# Reading the interface of a minibinder against a PIN-like protein

The target is a bacterial PIN-like protein of the DUF5615 family. Its binding site combines a largely hydrophobic helical surface with neighbouring loops and a strand that carry charged side chains.

Target sequence: MGEPIRFYFDHHVPAAVADGLRRRGIDVLTSTEAGRSRARDLDLVRLSRDEGRVIVTFDEDFLVLAGEVEDHAGIVYCPATKYGIGQLIHALFLVHGVLDVVDMRNHVEFL

Starting minibinder, 65 residues: NNLSPEEYAKLQMLFEELVSIHFELYKINPETMKRLAQKLLEKFEKYGIEVSKEDMEMLKKIASQ

Modelled complex:
Amino acid sequence: MGEPIRFYFDHHVPAAVADGLRRRGIDVLTSTEAGRSRARDLDLVRLSRDEGRVIVTFDEDFLVLAGEVEDHAGIVYCPATKYGIGQLIHALFLVHGVLDVVDMRNHVEFL
Amino acid sequence: NNLSPEEYAKLQMLFEELVSIHFELYKINPETMKRLAQKLLEKFEKYGIEVSKEDMEMLKKIASQ
Repeated sequence: MGEPIRFYFDHHVPAAVADGLRRRGIDVLTSTEAGRSRARDLDLVRLSRDEGRVIVTFDEDFLVLAGEVEDHAGIVYCPATKYGIGQLIHALFLVHGVLDVVDMRNHVEFL
Repeated sequence: NNLSPEEYAKLQMLFEELVSIHFELYKINPETMKRLAQKLLEKFEKYGIEVSKEDMEMLKKIASQ
């Protein structure tokens, strides 16, 4: 079993999703908790890379940044209105359970 | 092939979650479902996870879509 994914949620992802994953034993950090609600997107990509956290985002700008940086820890992109809270929790639970840190390195997973 | 009972049960539960999401009306991206199923199938084969013939065929079908 490989090294487990740890998530980083940008500020648009509902706190209820983070709570649901945490109740399942998954390590989640939100931009609000990290004090990064006003940080530039590029800085967030670099900080998440340095911390080994996979970004979860509704924002397509992270897709552009993923193509521009040489190295990132992984990004899970989801359109903002595609899933309800419970569905997003289940999808991210599945990603966490099946994929590991190596699988996500420099990879974008589209939900 | 040294899985704890908890790890073994977790892999079986992840298969159930994958199937549930695959058949929901709000379909996850098909390439993502394929990749997740491929990785789960690799774990099932590596660790000898016992599932029905029907469940194994379904996992293989999702992994090859």

Nothing here is measured; every structure and outcome is predicted. Each design places mutations in the parent, meaning the best binder so far.

At the start, the binder's first helix lies against target Phe93 and Leu94. Its second helix, reached through a short loop, sets Leu36 among target Leu94, Val95, Val98 and Leu99, while binder Arg35 and Lys39 form salt bridges with target Glu109 and Asp103, respectively.

## The target's strand and central helix

Does Thr32 to Tyr make the binder stick better to the target?

Prediction: No, modelled binding is worse. Early in the second helix, threonine hydrogen-bonds to target Glu109 and the Phe110 backbone. Tyrosine instead bonds to the backbone of target Ala91 and leans on Val95, Glu109 and Leu111. Some first-helix packing disappears, suggesting that the ring is too bulky here.

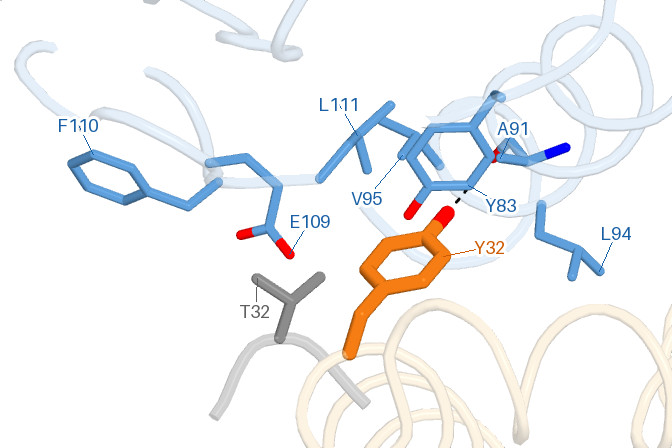
Thr32 to Tyr, with the old side chain gray, the new one orange and target residues, including Ala91 and Glu109, blue. Dashes in these pictures mark polar contacts in a single prediction; a bond that most other predictions lack is treated as absent in the text.

What do Leu3 to Val, Ile21 to Trp and Arg35 to Gly do to affinity?

Prediction: They reduce computed affinity. Valine, like leucine, only grazes target Met1, and tryptophan extends the first helix's reach to target Gln87. Glycine gives up arginine's bonds to target Asp103, His107 and Glu109 and may loosen the helix, but no single cause is isolated.

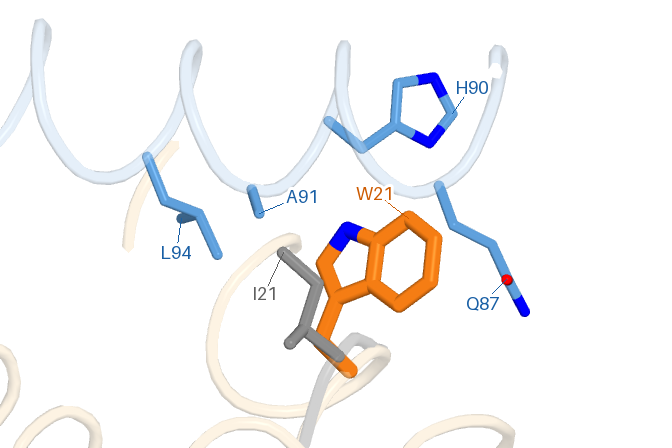
Ile21 to Trp beside target Gln87, His90 and Leu94.

What binding outcome is expected from Leu18 to Met?

Prediction: Binding is likely comparable to the parent's. Both side chains reach from the first helix to target Leu94, and flexible methionine seems an adequate hydrophobic substitute. A tie leaves the parent in place.

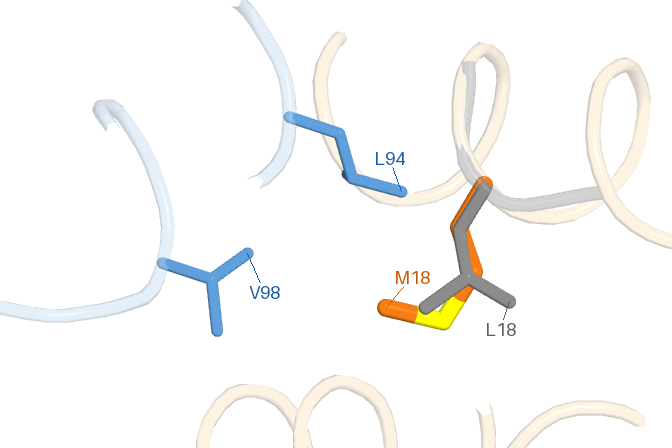
Leu18 to Met with target Leu94 and Val98.

Do Glu7 to Leu, Asn29 to Gln and Thr32 to Ser compromise binding?

Prediction: Yes, predicted binding suffers greatly. Leucine settles against target Met1, glutamine still touches target Phe110, and serine keeps threonine's hydrogen bonds. The contacts do not explain the drop.

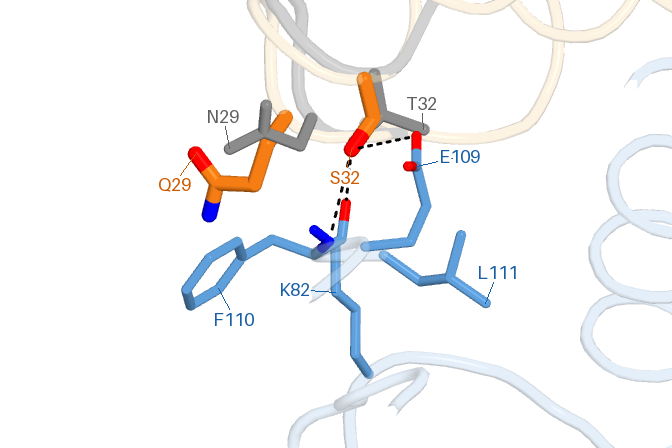
Thr32 to Ser and Asn29 to Gln near target Glu109 and Phe110.

## The hydrophobic patch and its rim

Do Met13 to Gln, Lys39 to Phe and Lys43 to Phe give a firmer hold?

Prediction: No, binding is predicted to be far worse, and the binder cannot be placed reliably. In the parent, Met13 touches target Phe93, Lys43 is peripheral, and Lys39 lies along target Val98 and Leu99 while pairing with Asp103. Phenylalanine cannot make that salt bridge, which may contribute.

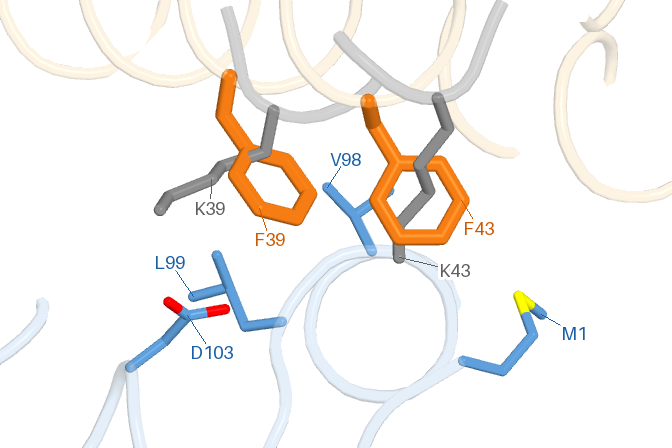
Lys39 to Phe and Lys43 to Phe, laid onto the parent's pose, near target Val98 and Asp103.

What does Leu18 to Ile do to affinity?

Prediction: It lowers the expected affinity. Isoleucine still meets target Leu94, but binder Ile21 loses its own contact there. Branching next to the backbone may suit this helical position poorly.

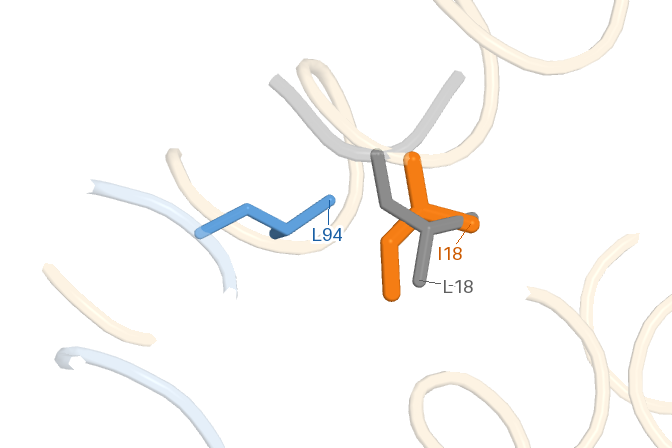
Leu18 to Ile beside target Leu94.

How should Glu7 to Ala compare with the parent?

Prediction: Binding is likely similar. This first-helix glutamate only brushes target Met1, and alanine makes no lasting contact, so there is apparently little to lose.

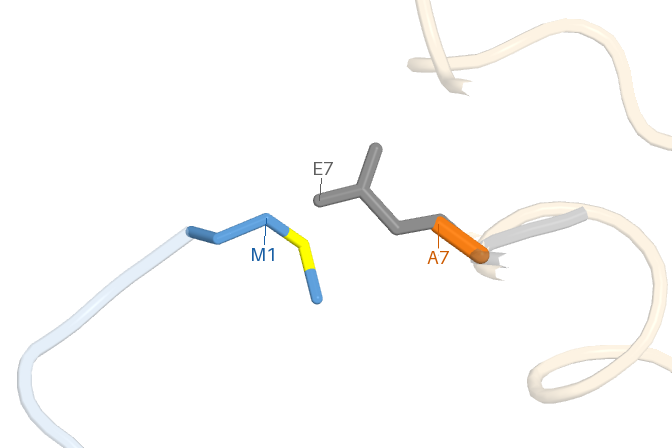
Glu7 to Ala near target Met1.

Do Leu14 to Gln, Leu18 to Arg and Leu36 to Asn compromise binding?

Prediction: Yes, modelled binding falls sharply, and the binder shifts. Position 14 leaves target Gly97, while arginine trades target Leu94 for hydrogen bonds to His96 and the Phe93 backbone. Of Leu36's partners, asparagine keeps only target Val98. Together, these polar groups probably cover the hydrophobic patch badly.

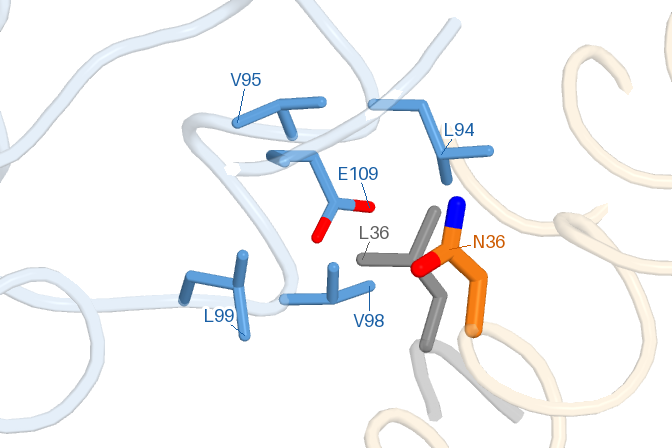
Leu36 to Asn among target Leu94, Val95, Val98 and Leu99.

## Around the binder's connecting loop

Does Asn29 to Phe help the binder stick?

Prediction: No, computed binding weakens. The loop residue moves from target Phe110 to Tyr83, Gln87, Ala91 and Leu111, while binder Leu18 and Ile21 both lose target Leu94. The ring seems to gain its place at the expense of central packing.

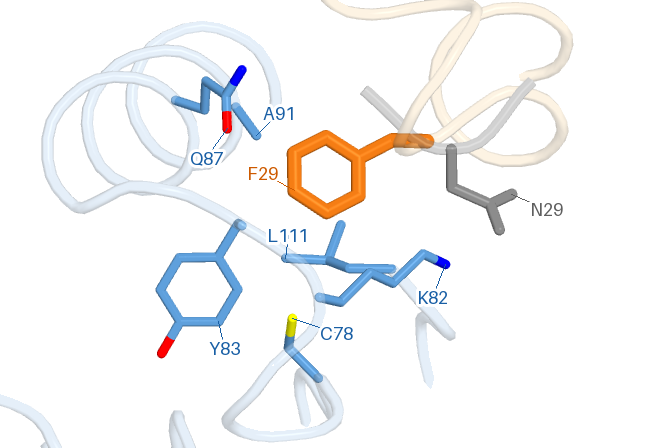
Asn29 to Phe near target Tyr83, Gln87 and Leu111, with the parent laid onto the new pose.

How do Met13 to Asn, Leu18 to Met and Glu24 to Leu affect affinity?

Prediction: They leave predicted affinity about where it was. Position 13 releases target Phe93, methionine at 18 keeps target Leu94, and position 24 has no stable partner before or after. Binder Met13 looks dispensable in this combination.

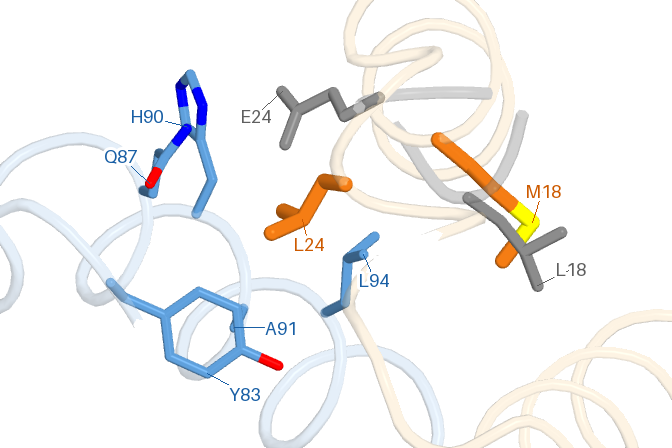
Leu18 to Met and Glu24 to Leu with target Gln87, His90 and Leu94.

What is expected from Leu3 to Asp, Leu18 to Ile and Tyr26 to Ile?

Prediction: Binding is likely impaired. Position 3 loses its faint touch on target Met1, and position 26 loses the ring that lay against target Lys82 and Tyr83. Isoleucine at 18 retains target Leu94 but is unfavorable alone, so the cost of the other mutations is unclear.

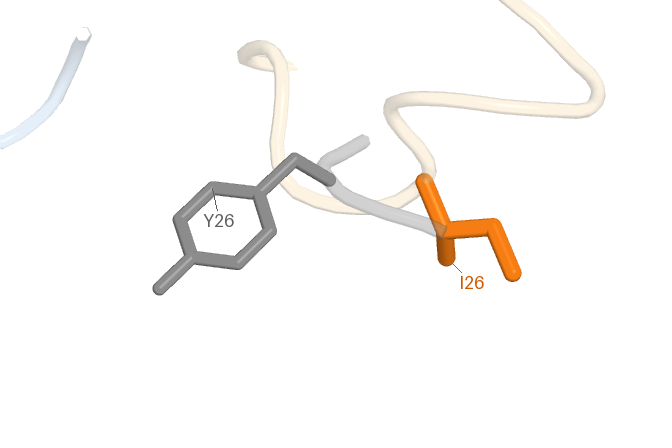
Tyr26 to Ile, with the parent laid onto the new pose and no target residue close enough to draw.

Do Glu24 to Asp, Arg35 to Phe and Tyr47 to Phe compromise binding?

Prediction: No, modelled binding roughly matches the parent's. Position 24 stays unengaged. Phenylalanine at 35 exchanges arginine's polar bonds for packing against target Leu99 and Glu109, and at 47 it rests on target Met1 instead of hydrogen-bonding to its backbone. The new packing may offset the lost bonds.

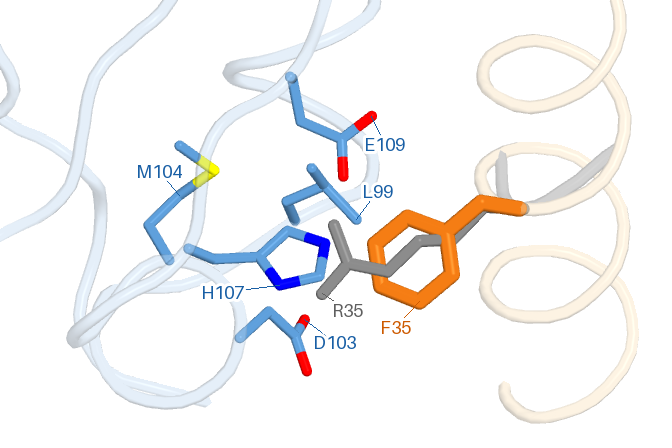
Arg35 to Phe near target Leu99, His107 and Glu109.

Do Tyr26 to His, Asn29 to Tyr and Arg35 to Gln make the binder stick better?

Prediction: No, expected binding is much worse, and no dependable arrangement emerges. The parent's residues engage target Lys82, Tyr83, Phe110 and Glu109, among others. Disturbing them together may be too much, though the new contacts are unknown.

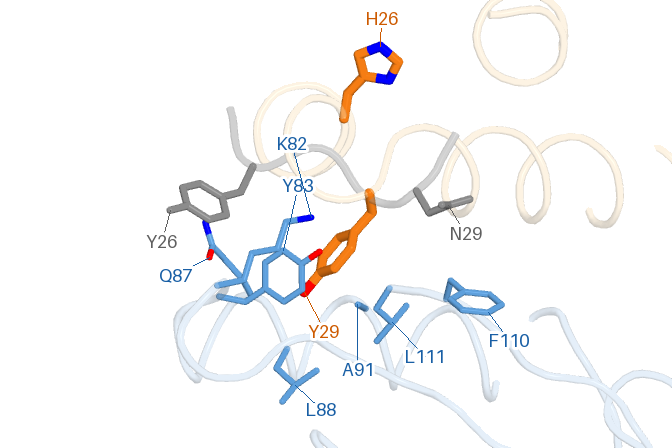
Asn29 to Tyr and Tyr26 to His with target Lys82, Tyr83 and Phe110.

## The binder's amino terminus and helical faces

What does Leu3 to Met do to affinity?

Prediction: It reduces predicted affinity. In the binder's opening loop, methionine rests against target Met1, which leucine only skims. That closer contact does not account for the decline.

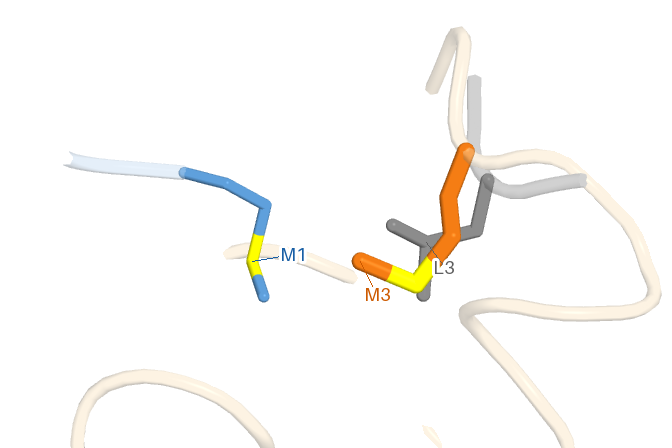
Leu3 to Met beside target Met1.

How is Leu18 to Tyr expected to fare against the parent?

Prediction: Binding is likely weaker, although contact with target Leu94 persists. With methionine tolerated and isoleucine not, side-chain shape appears to matter here beyond simply touching the target.

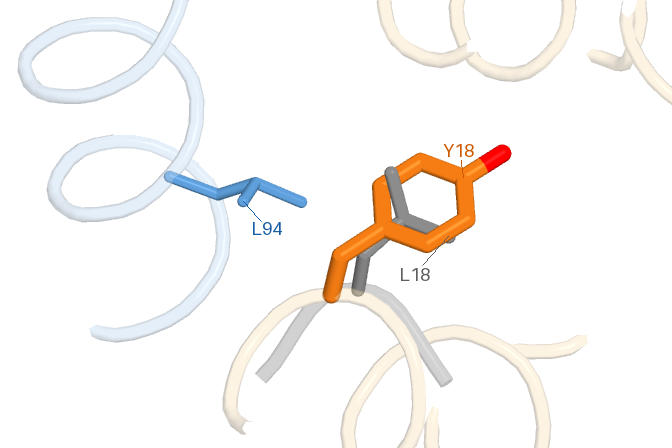
Leu18 to Tyr beside target Leu94.

Does Thr32 to Ala compromise binding?

Prediction: No, computed binding improves, and this design becomes the parent. Alanine drops the hydrogen bonds to target Glu109 and Phe110, only grazing Phe110 and Leu111. Elsewhere, binder Glu17 gains a salt bridge to target Arg24, and binder Glu24 a hydrogen bond to target Gln87. Tyrosine at 32 gains these too, so they cannot be the whole explanation. A small, helix-favoring side chain may let the binder settle more comfortably.

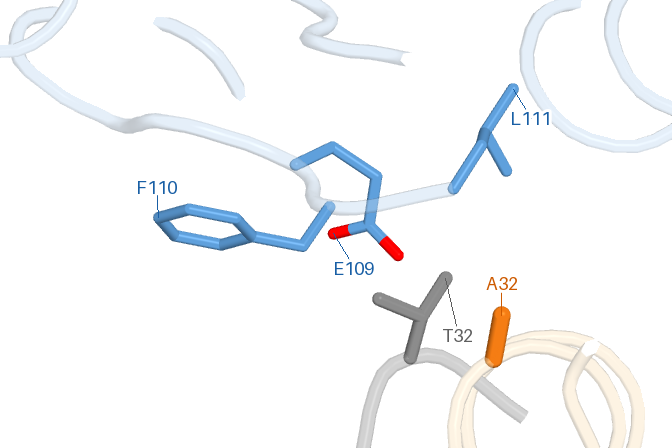
Thr32 to Ala near target Glu109, Phe110 and Leu111.

Does adding Glu31 to Ala tighten the hold?

Prediction: No, modelled binding stays about level. Neither side chain at this second-helix position engages the target steadily, and the parent keeps Glu31.

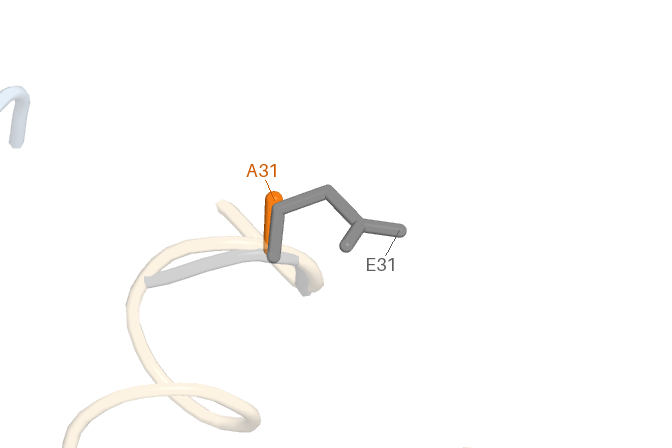
Glu31 to Ala, with no target residue near enough to draw.

What do His22 to Leu, Leu40 to Met and Met58 to Arg do to affinity?

Prediction: They raise predicted affinity and are carried forward. Leucine at 22 reaches target Leu94, where histidine had no lasting contact. Position 40 keeps target Val98, and position 58, in the third helix, remains unengaged. Binder Leu18 and Ile21 also gain target Phe93. Fuller hydrophobic coverage is a plausible reason, though none of these mutations is tested alone.

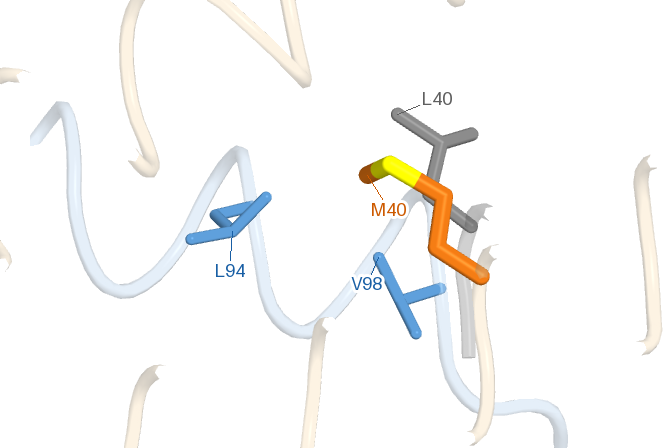
Leu40 to Met with target Leu94 and Val98.

## The interface as a whole

The best design combines Thr32 to Ala, His22 to Leu, Leu40 to Met and Met58 to Arg. It is predicted to bind far better than the start, with a confidently modelled interface.

Final sequence: NNLSPEEYAKLQMLFEELVSILFELYKINPEAMKRLAQKMLEKFEKYGIEVSKEDMERLKKIASQ

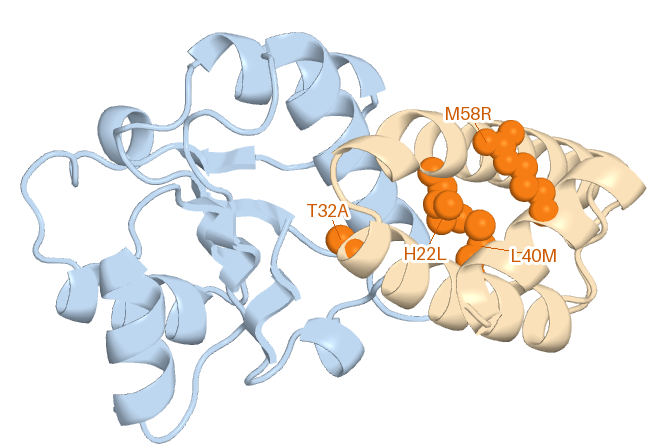
The final complex, with the target pale blue, the binder pale orange and the mutated side chains as orange spheres.

The predictions favor a hydrophobic face over target Phe93, Leu94, Val98 and Leu99, supplied by binder Leu14, Leu18, Ile21, Leu22, Met33, Leu36 and Met40. Position 18 does best with leucine or methionine, and position 32 with alanine. Around this face, binder Glu17, Lys39 and Arg35 pair with target Arg24, Asp103 and Glu109, respectively, although phenylalanine at 35 is tolerated in one combination.

The predictions argue against phenylalanine at binder position 29, tyrosine at 32, isoleucine or tyrosine at 18, methionine at 3, and turning the central leucines polar together. They favor keeping the binder's Asn29 and covering the target's hydrophobic patch with well-fitting aliphatic side chains, edged by complementary charges.